# Nanobody mutations at the surface of a MOSC domain protein

The target is a MOSC domain-containing protein from Actinomycetes, possibly one domain of a longer chain. The site is a patch of strands bordered by a short helix and loops.

Target sequence: MSPFVNPRASGAASDATDVLWSGVLLEVFAAETAGVEMHALAEAELLAGVGIHGDRYATGRGHYAHLPHADRQLTLIAQEVLDAVEAETGIRLSGQESRRNMVTRGVPLNDLVGTYFAIGDAVVFGGRLNVPCAYLERLIDKPVFTPLVGRSGLNCQIVRGARVRPGQVIRPLPDWPGDSSSPNGPGDPS

Starting nanobody: QVQLQESGGGLVQAGGSLRLSCAASGNTSIIAIMGWYRQAPGKERELVASIAKGGTRNYADSVKGRFTISRDNAKNTVYLQMNSLKPEDTAVYYCAAISVRNVRPGNTKPEDWDYWGQGTQVTVSS

Computed backbone of the complex, before any changes:
Amino acid sequence: MSPFVNPRASGAASDATDVLWSGVLLEVFAAETAGVEMHALAEAELLAGVGIHGDRYATGRGHYAHLPHADRQLTLIAQEVLDAVEAETGIRLSGQESRRNMVTRGVPLNDLVGTYFAIGDAVVFGGRLNVPCAYLERLIDKPVFTPLVGRSGLNCQIVRGARVRPGQVIRPLPDWPGDSSSPNGPGDPS
Amino acid sequence: QVQLQESGGGLVQAGGSLRLSCAASGNTSIIAIMGWYRQAPGKERELVASIAKGGTRNYADSVKGRFTISRDNAKNTVYLQMNSLKPEDTAVYYCAAISVRNVRPGNTKPEDWDYWGQGTQVTVSS
């Protein structure tokens, strides 16, 4: 039985714990193909290395699927940003219209590039910050490119899959969840 | 452009402690991950510890439980608290950083890191 001893000690603890975040998953969406309206899910099956079961990027039918990038498996946007866009511009952009897989609250998405974090029982890795594009504006017929610059969400890779649902906690993982090249998933043969 | 400046190295007896610091300057907004590598004479650089802006830490097995990495995002500075030092910890310690453009899971190879400091010598006498 391996002890999970949190080591200590002088100085380090105060630096590590000053601002810990904890958030909540508000909404989950998927669409089977590019251009099809996103539909809300009561529960989503996150598949490690793949995406959300039934989603356009899990099946290779997403708008940018011809430009493969491992962090398109799961896309997040903050409710705080959706609210700020409306407050600042008068443009209401819903979670569904944003075409992201998940809407979050209390999650500092821009700070999570390169970071592992949990959504319910799933583990994800923050990849690139999402960049707004003309495709979204054409698809929803709203001028949201400029209001989203610098806060358009986070593209993620799914490291450990799970079933997740709205209302579950999103939390930081302060320690590396393990480089498990032996267990399931696409290991690096080293 | 990012510059990394290490400090805190030196000579210490086995069983002792040191704290390394690395201050980042320049265009620090593009830094996603900072960490420490070390290189002993005749050996390849090896990852010692890393910390993402969002807080996730990684440690080499040889230092787990003895070393602690921390990060002050407001100062763009990372620290490596090294306790229970052993002669085999003797090395030049380099601060390194990965930009937001190059992050991916398992970034542990030196060629994946975009920016490097000059290094600071740590010598642990027996």

Residues are numbered sequentially along each chain, not by an antibody scheme. All structures and outcomes here are computed, and none has been measured.

Initially, the binder's CDR2 lies against target D111, T115, Y116 and the L173–W176 loop. CDR1 touches target V113 and G114, which CDR3 shares while also reaching F125, G127 and Q157. Each round makes two binder mutations in the working design, the best so far, and is judged against it.

## The CDR loops on the strand patch

Round 1 introduces R57Y and G106M. Binder R57 makes backbone-to-backbone hydrogen bonds with target P174 and W176, while G106 grazes target Y116 and W176. The pair is predicted to diminish binding sharply, and no reliable pose emerges. Backbone bonds do not require arginine, so losing its charge or crowding the glycine site may be responsible.

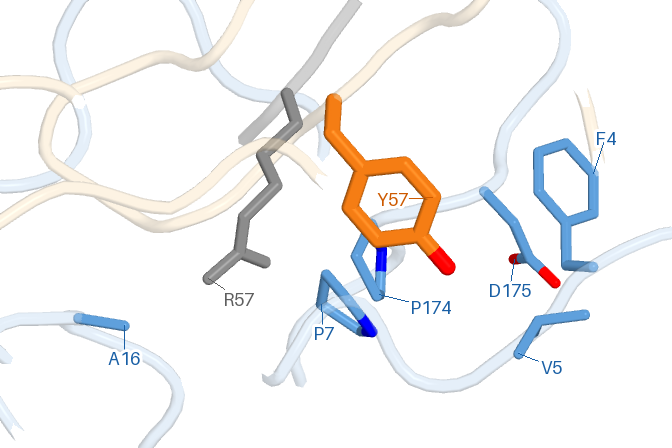
R57Y near target P174 and D175, with the old side chain gray, the new one orange and target residues blue. Only one of the repeated predictions is pictured each time, with dashes for its possible hydrogen bonds; some don't hold up in repeat predictions, and the text doesn't count them.

Round 2 combines I33L, at a CDR1 residue resting on target G114, with R104W, at a CDR3 residue brushing target F125. Predicted binding falls steeply, leaving the nanobody without a settled position. These sparse contacts do not explain the loss, and the starting design stays.

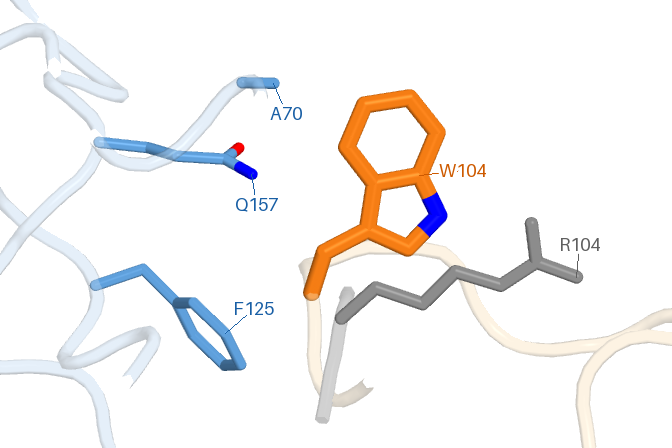
R104W with target A70, F125 and Q157.

Round 3 tests T56S and P105L. Binder T56 hydrogen-bonds to the backbone of target Y116 and L173 and packs against Y116 and W176; P105 lies on target F125 and Q157. Together they are predicted to boost binding, and both enter the working design.

Binder S56 keeps the Y116 bond and sits against target T115, while L105 adds target Y116 to the proline's contacts. The pose shifts: binder R57 gains a salt bridge to target D175, and R101 and V103 gain backbone hydrogen bonds to target R128. Binder R57 and N58 lose their contacts with target W176, and V103 leaves target G127. Serine preserves a hydroxyl in less space and leucine covers more aromatic surface, so either could contribute.

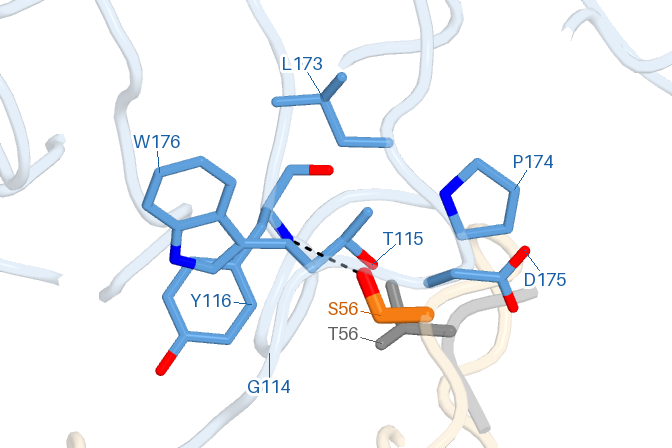
T56S among target T115, Y116, L173 and W176.

## CDR2 and the neighboring loop contacts

In round 4, I33N alters the binder's contact with target G114, and R57Q replaces the arginine bonded to target P174 and D175. A large drop in binding is predicted, with no trustworthy pose. Glutamine cannot form the salt bridge and asparagine makes a nonpolar contact polar, both plausible costs.

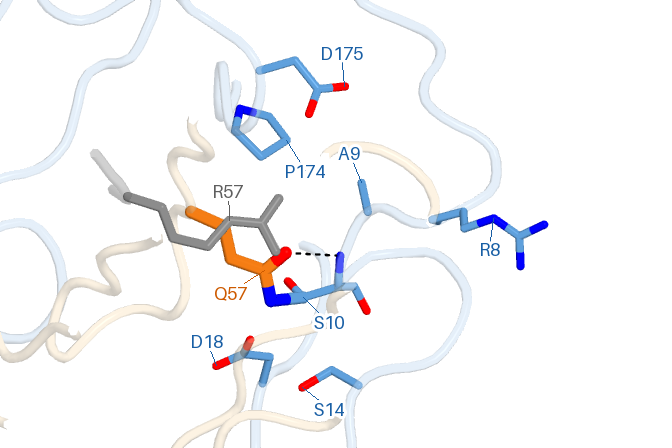
R57Q with target D18, P174 and D175.

Round 5 pairs R101K with V103S. Both binder residues make backbone hydrogen bonds to target R128, and V103 also covers target V113, G114 and F125. The mutations are expected to diminish binding greatly, and the complex becomes uncertain. Lysine retains the charge, which casts more suspicion on the loss of valine's hydrophobic packing.

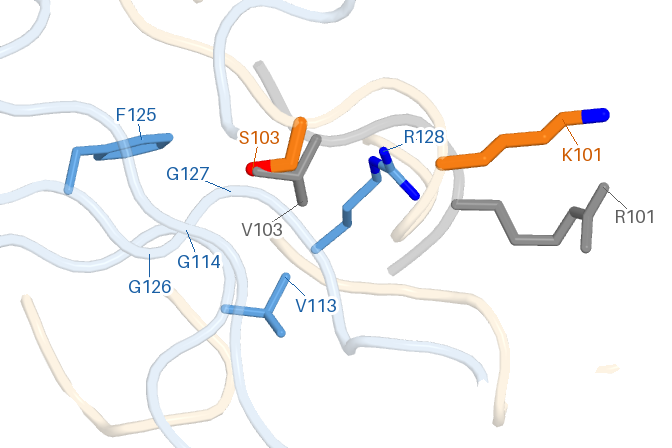
V103S and R101K beside target V113, F125 and R128.

Round 6 makes S56Y and the reversion L105P. Binder S56 adjoins target T115 and bonds to the Y116 backbone; L105 contacts target Y116, F125 and Q157. Modelled binding is greatly diminished, without a dependable pose. Proline was accommodated at the start, so tyrosine's bulk is the likelier obstacle, although it is not tested alone.

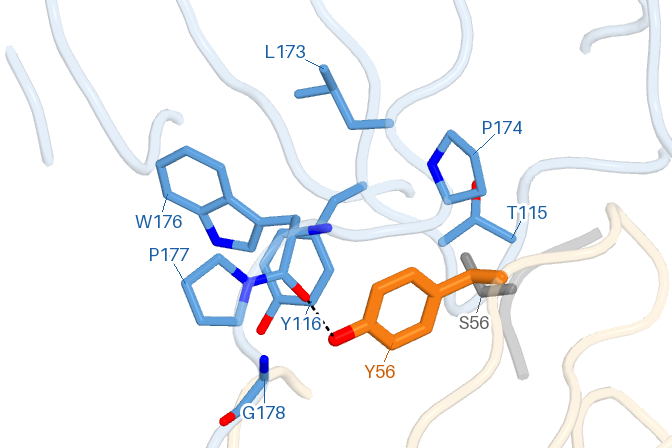
S56Y near target T115, Y116 and L173.

Round 7 places serine at two sites, A32S and R57S. Binder A32 touches target V113, and R57 engages target P174 and D175. This variant is predicted to diminish binding severely and has no clear placement. It removes the salt bridge and puts a hydroxyl beside a nonpolar residue, either of which could matter.

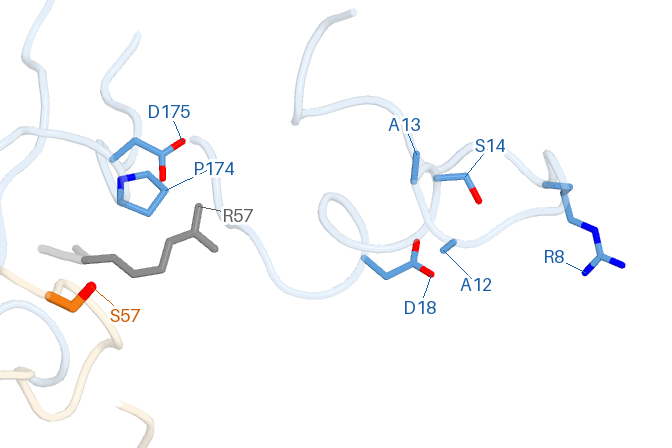
R57S with target D18, P174 and D175.

Round 8 changes adjacent residues through S56L and R57H, the first bonded to target Y116 and the second to target P174 and D175. Computed binding drops heavily, and no convincing complex forms. Leucine lacks a hydroxyl and histidine is short and mostly neutral, so both side-chain interactions are probably lost. The round 3 design remains in place.

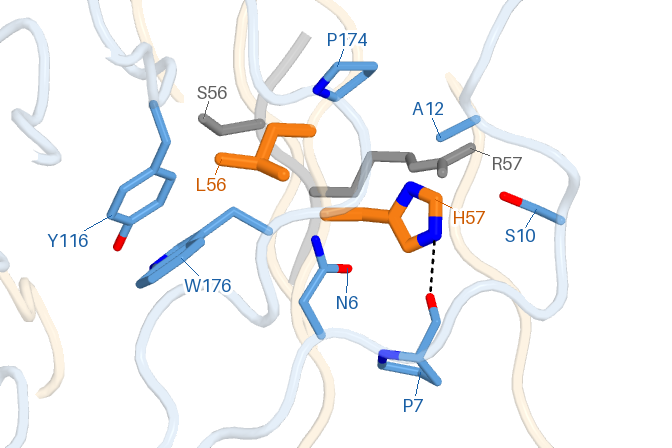
R57H and S56L near target Y116, P174 and W176.

## Around target V113 and Y116

Round 9 introduces V100I, where the binder meets target V113, and W113Y, at a binder residue with no persistent target contact. The combination is predicted to boost binding and becomes the working design. Binder I100 still packs against target V113, and binder Y113 has no lasting contact either. The pose moves, and binder V103 loses its bond to target R128. Isoleucine's extra carbon may improve packing, but an indirect effect of the tyrosine is also possible.

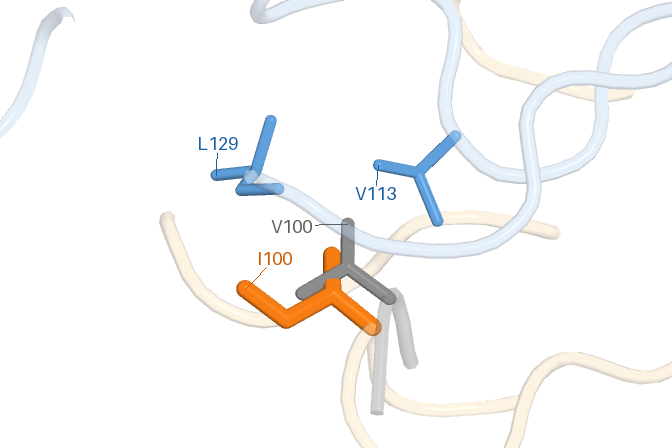
V100I beside target V113 and L129.

Round 10 tries I100W and L105Y. Binder I100 rests on target V113, and L105 now touches target Y116, F125, Q157 and S182. These mutations are predicted to diminish binding substantially. Tryptophan additionally reaches target R128 and L129, and tyrosine trades target S182 for V159. In the shifted pose, however, binder G54 loses its hydrogen bond to target T115 and V103 leaves target G114. The rings seem to gain local contacts by displacing their neighbors.

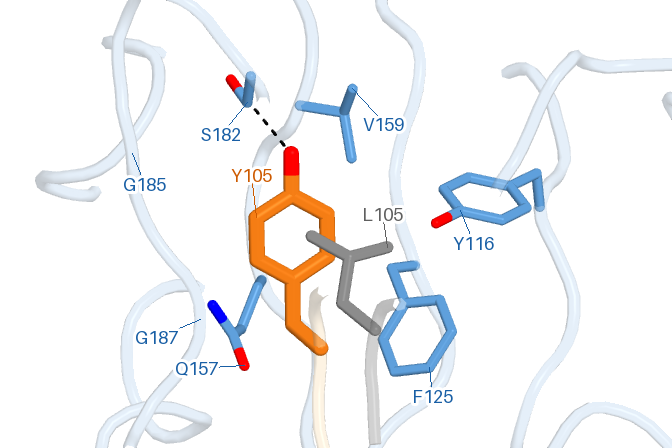
L105Y among target Y116, F125, Q157 and V159.

Round 11 applies S56E at the binder's contact with target T115 and Y116, and I100N at its contact with target V113. Binding is predicted to suffer greatly, and the pose is unresolved. Glutamate cannot normally donate a hydrogen bond as serine can, and asparagine is probably a poor partner for valine.

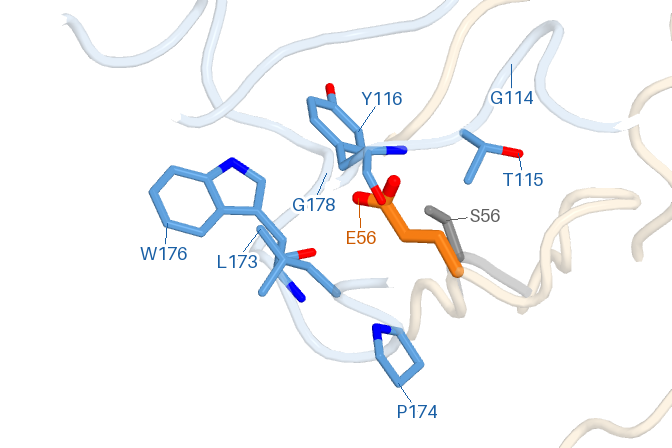
S56E, laid onto the earlier design's pose, near target T115 and Y116.

Round 12 joins S56G with R57Y. Binder S56 holds the target Y116 backbone, while R57's steady contact in this working design is its backbone bond to target P174. The prediction is strongly diminished binding, with no credible pose. Glycine removes the hydroxyl and may loosen the loop; R57Y also featured in round 1's loss, but neither round isolates it.

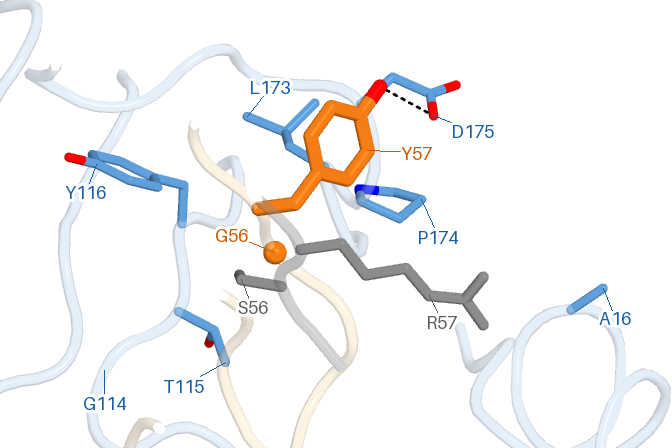
R57Y and S56G with target Y116, P174 and D175.

Round 13 combines G55T, at a binder glycine skimming target T115 and P174, with I100F, opposite target V113. The pair is expected to diminish binding sharply, and placement is unreliable. Threonine could strain the CDR2 turn, and phenylalanine may be too bulky, as tryptophan may have been.

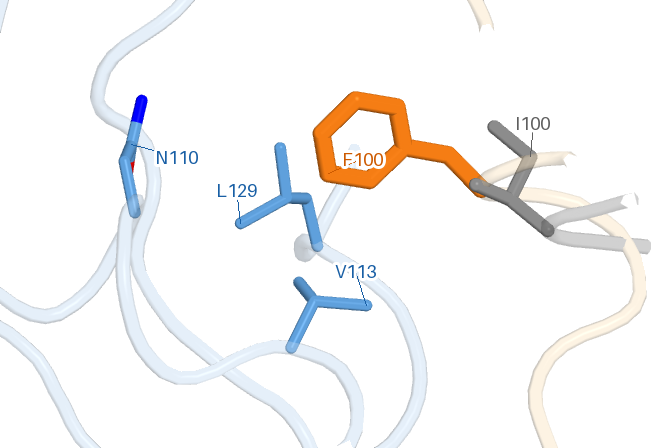
I100F near target N110, V113 and L129.

Round 14 exchanges isomers through I100L and L105I. Binder I100 touches target V113, and L105 touches target Y116, F125, Q157 and S182. A boost in binding is predicted, and both mutations are carried forward. L100 keeps the V113 contact, and I105 keeps all its predecessor's partners except S182. As the pose adjusts, binder A32 leaves target V113 and V103 leaves target G114. The contacts do not explain the gain, though altered branching may give a better fit.

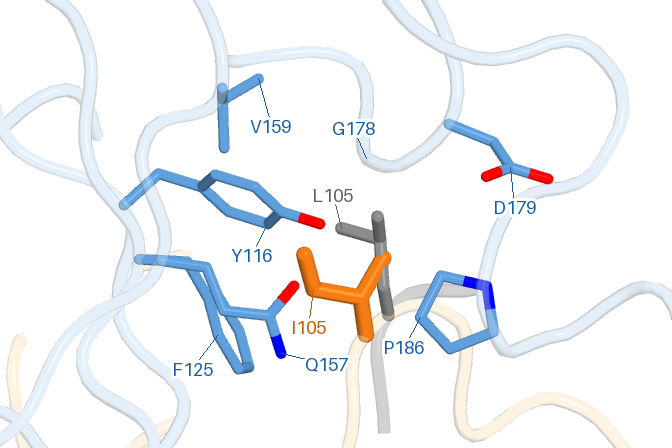
L105I against target Y116, F125 and Q157.

Round 15 introduces S56F and G106F. Binder S56 contacts target T115 and Y116, and G106 lies at the edge of that same tyrosine. Predicted binding declines steeply, and no pose is well supported. Two rings replacing small residues probably crowd this region, and the serine's hydrogen bond is forfeited.

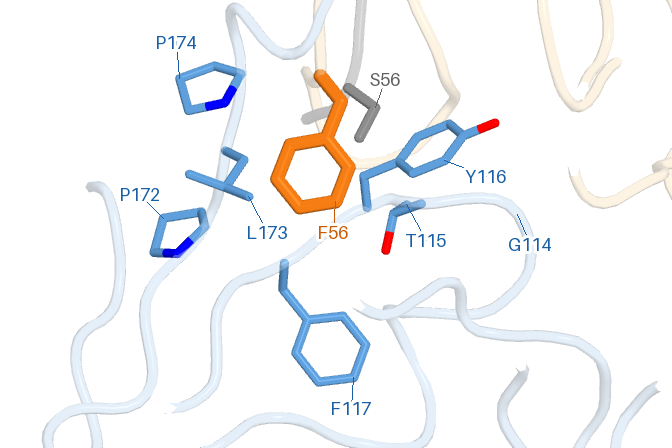
S56F near target T115, Y116 and L173.

## The assembled interface

The round 14 design is the best overall, carrying T56S, V100L, P105I and W113Y relative to the start. It is predicted to bind far better than the starting nanobody, with a confidently modelled interface.

Final nanobody: QVQLQESGGGLVQAGGSLRLSCAASGNTSIIAIMGWYRQAPGKERELVASIAKGGSRNYADSVKGRFTISRDNAKNTVYLQMNSLKPEDTAVYYCAAISLRNVRIGNTKPEDYDYWGQGTQVTVSS

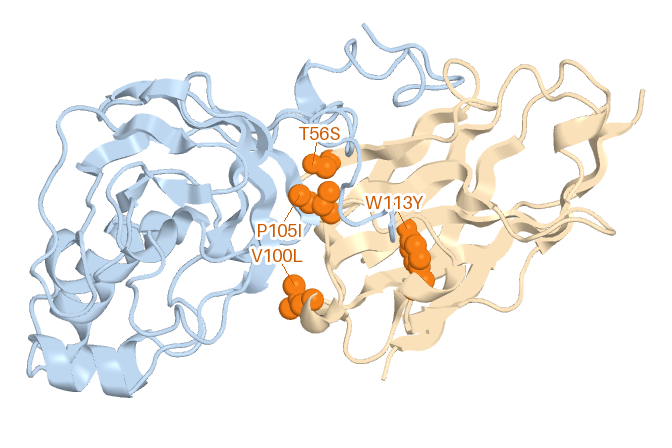
The whole final complex, with the target pale blue, the binder pale orange and side chains that differ from the start as orange spheres.

In CDR2, the predictions favor binder K53 against target D111, and G54 hydrogen-bonding through its backbone to target D111 and T115. Binder position 56 suits a small hydroxyl residue that bonds to the target Y116 backbone. Position 57 suits arginine, which in this model forms salt bridges with target D18 and D175 and a backbone bond with P174.

In CDR3, they favor medium-sized aliphatic side chains: leucine at 100 on target V113, valine at 103 on target V113 and F125, and isoleucine at 105 on target Y116, F125 and Q157. Binder R101 and V103 add backbone hydrogen bonds to target R128.

Because mutations come in pairs, individual preferences remain inferences. The predictions argue against replacing binder R57, enlarging G55 or G106, removing the small hydroxyl side chain at 56, putting polar residues at 100 or 103, and placing aromatic rings at 100 or 105.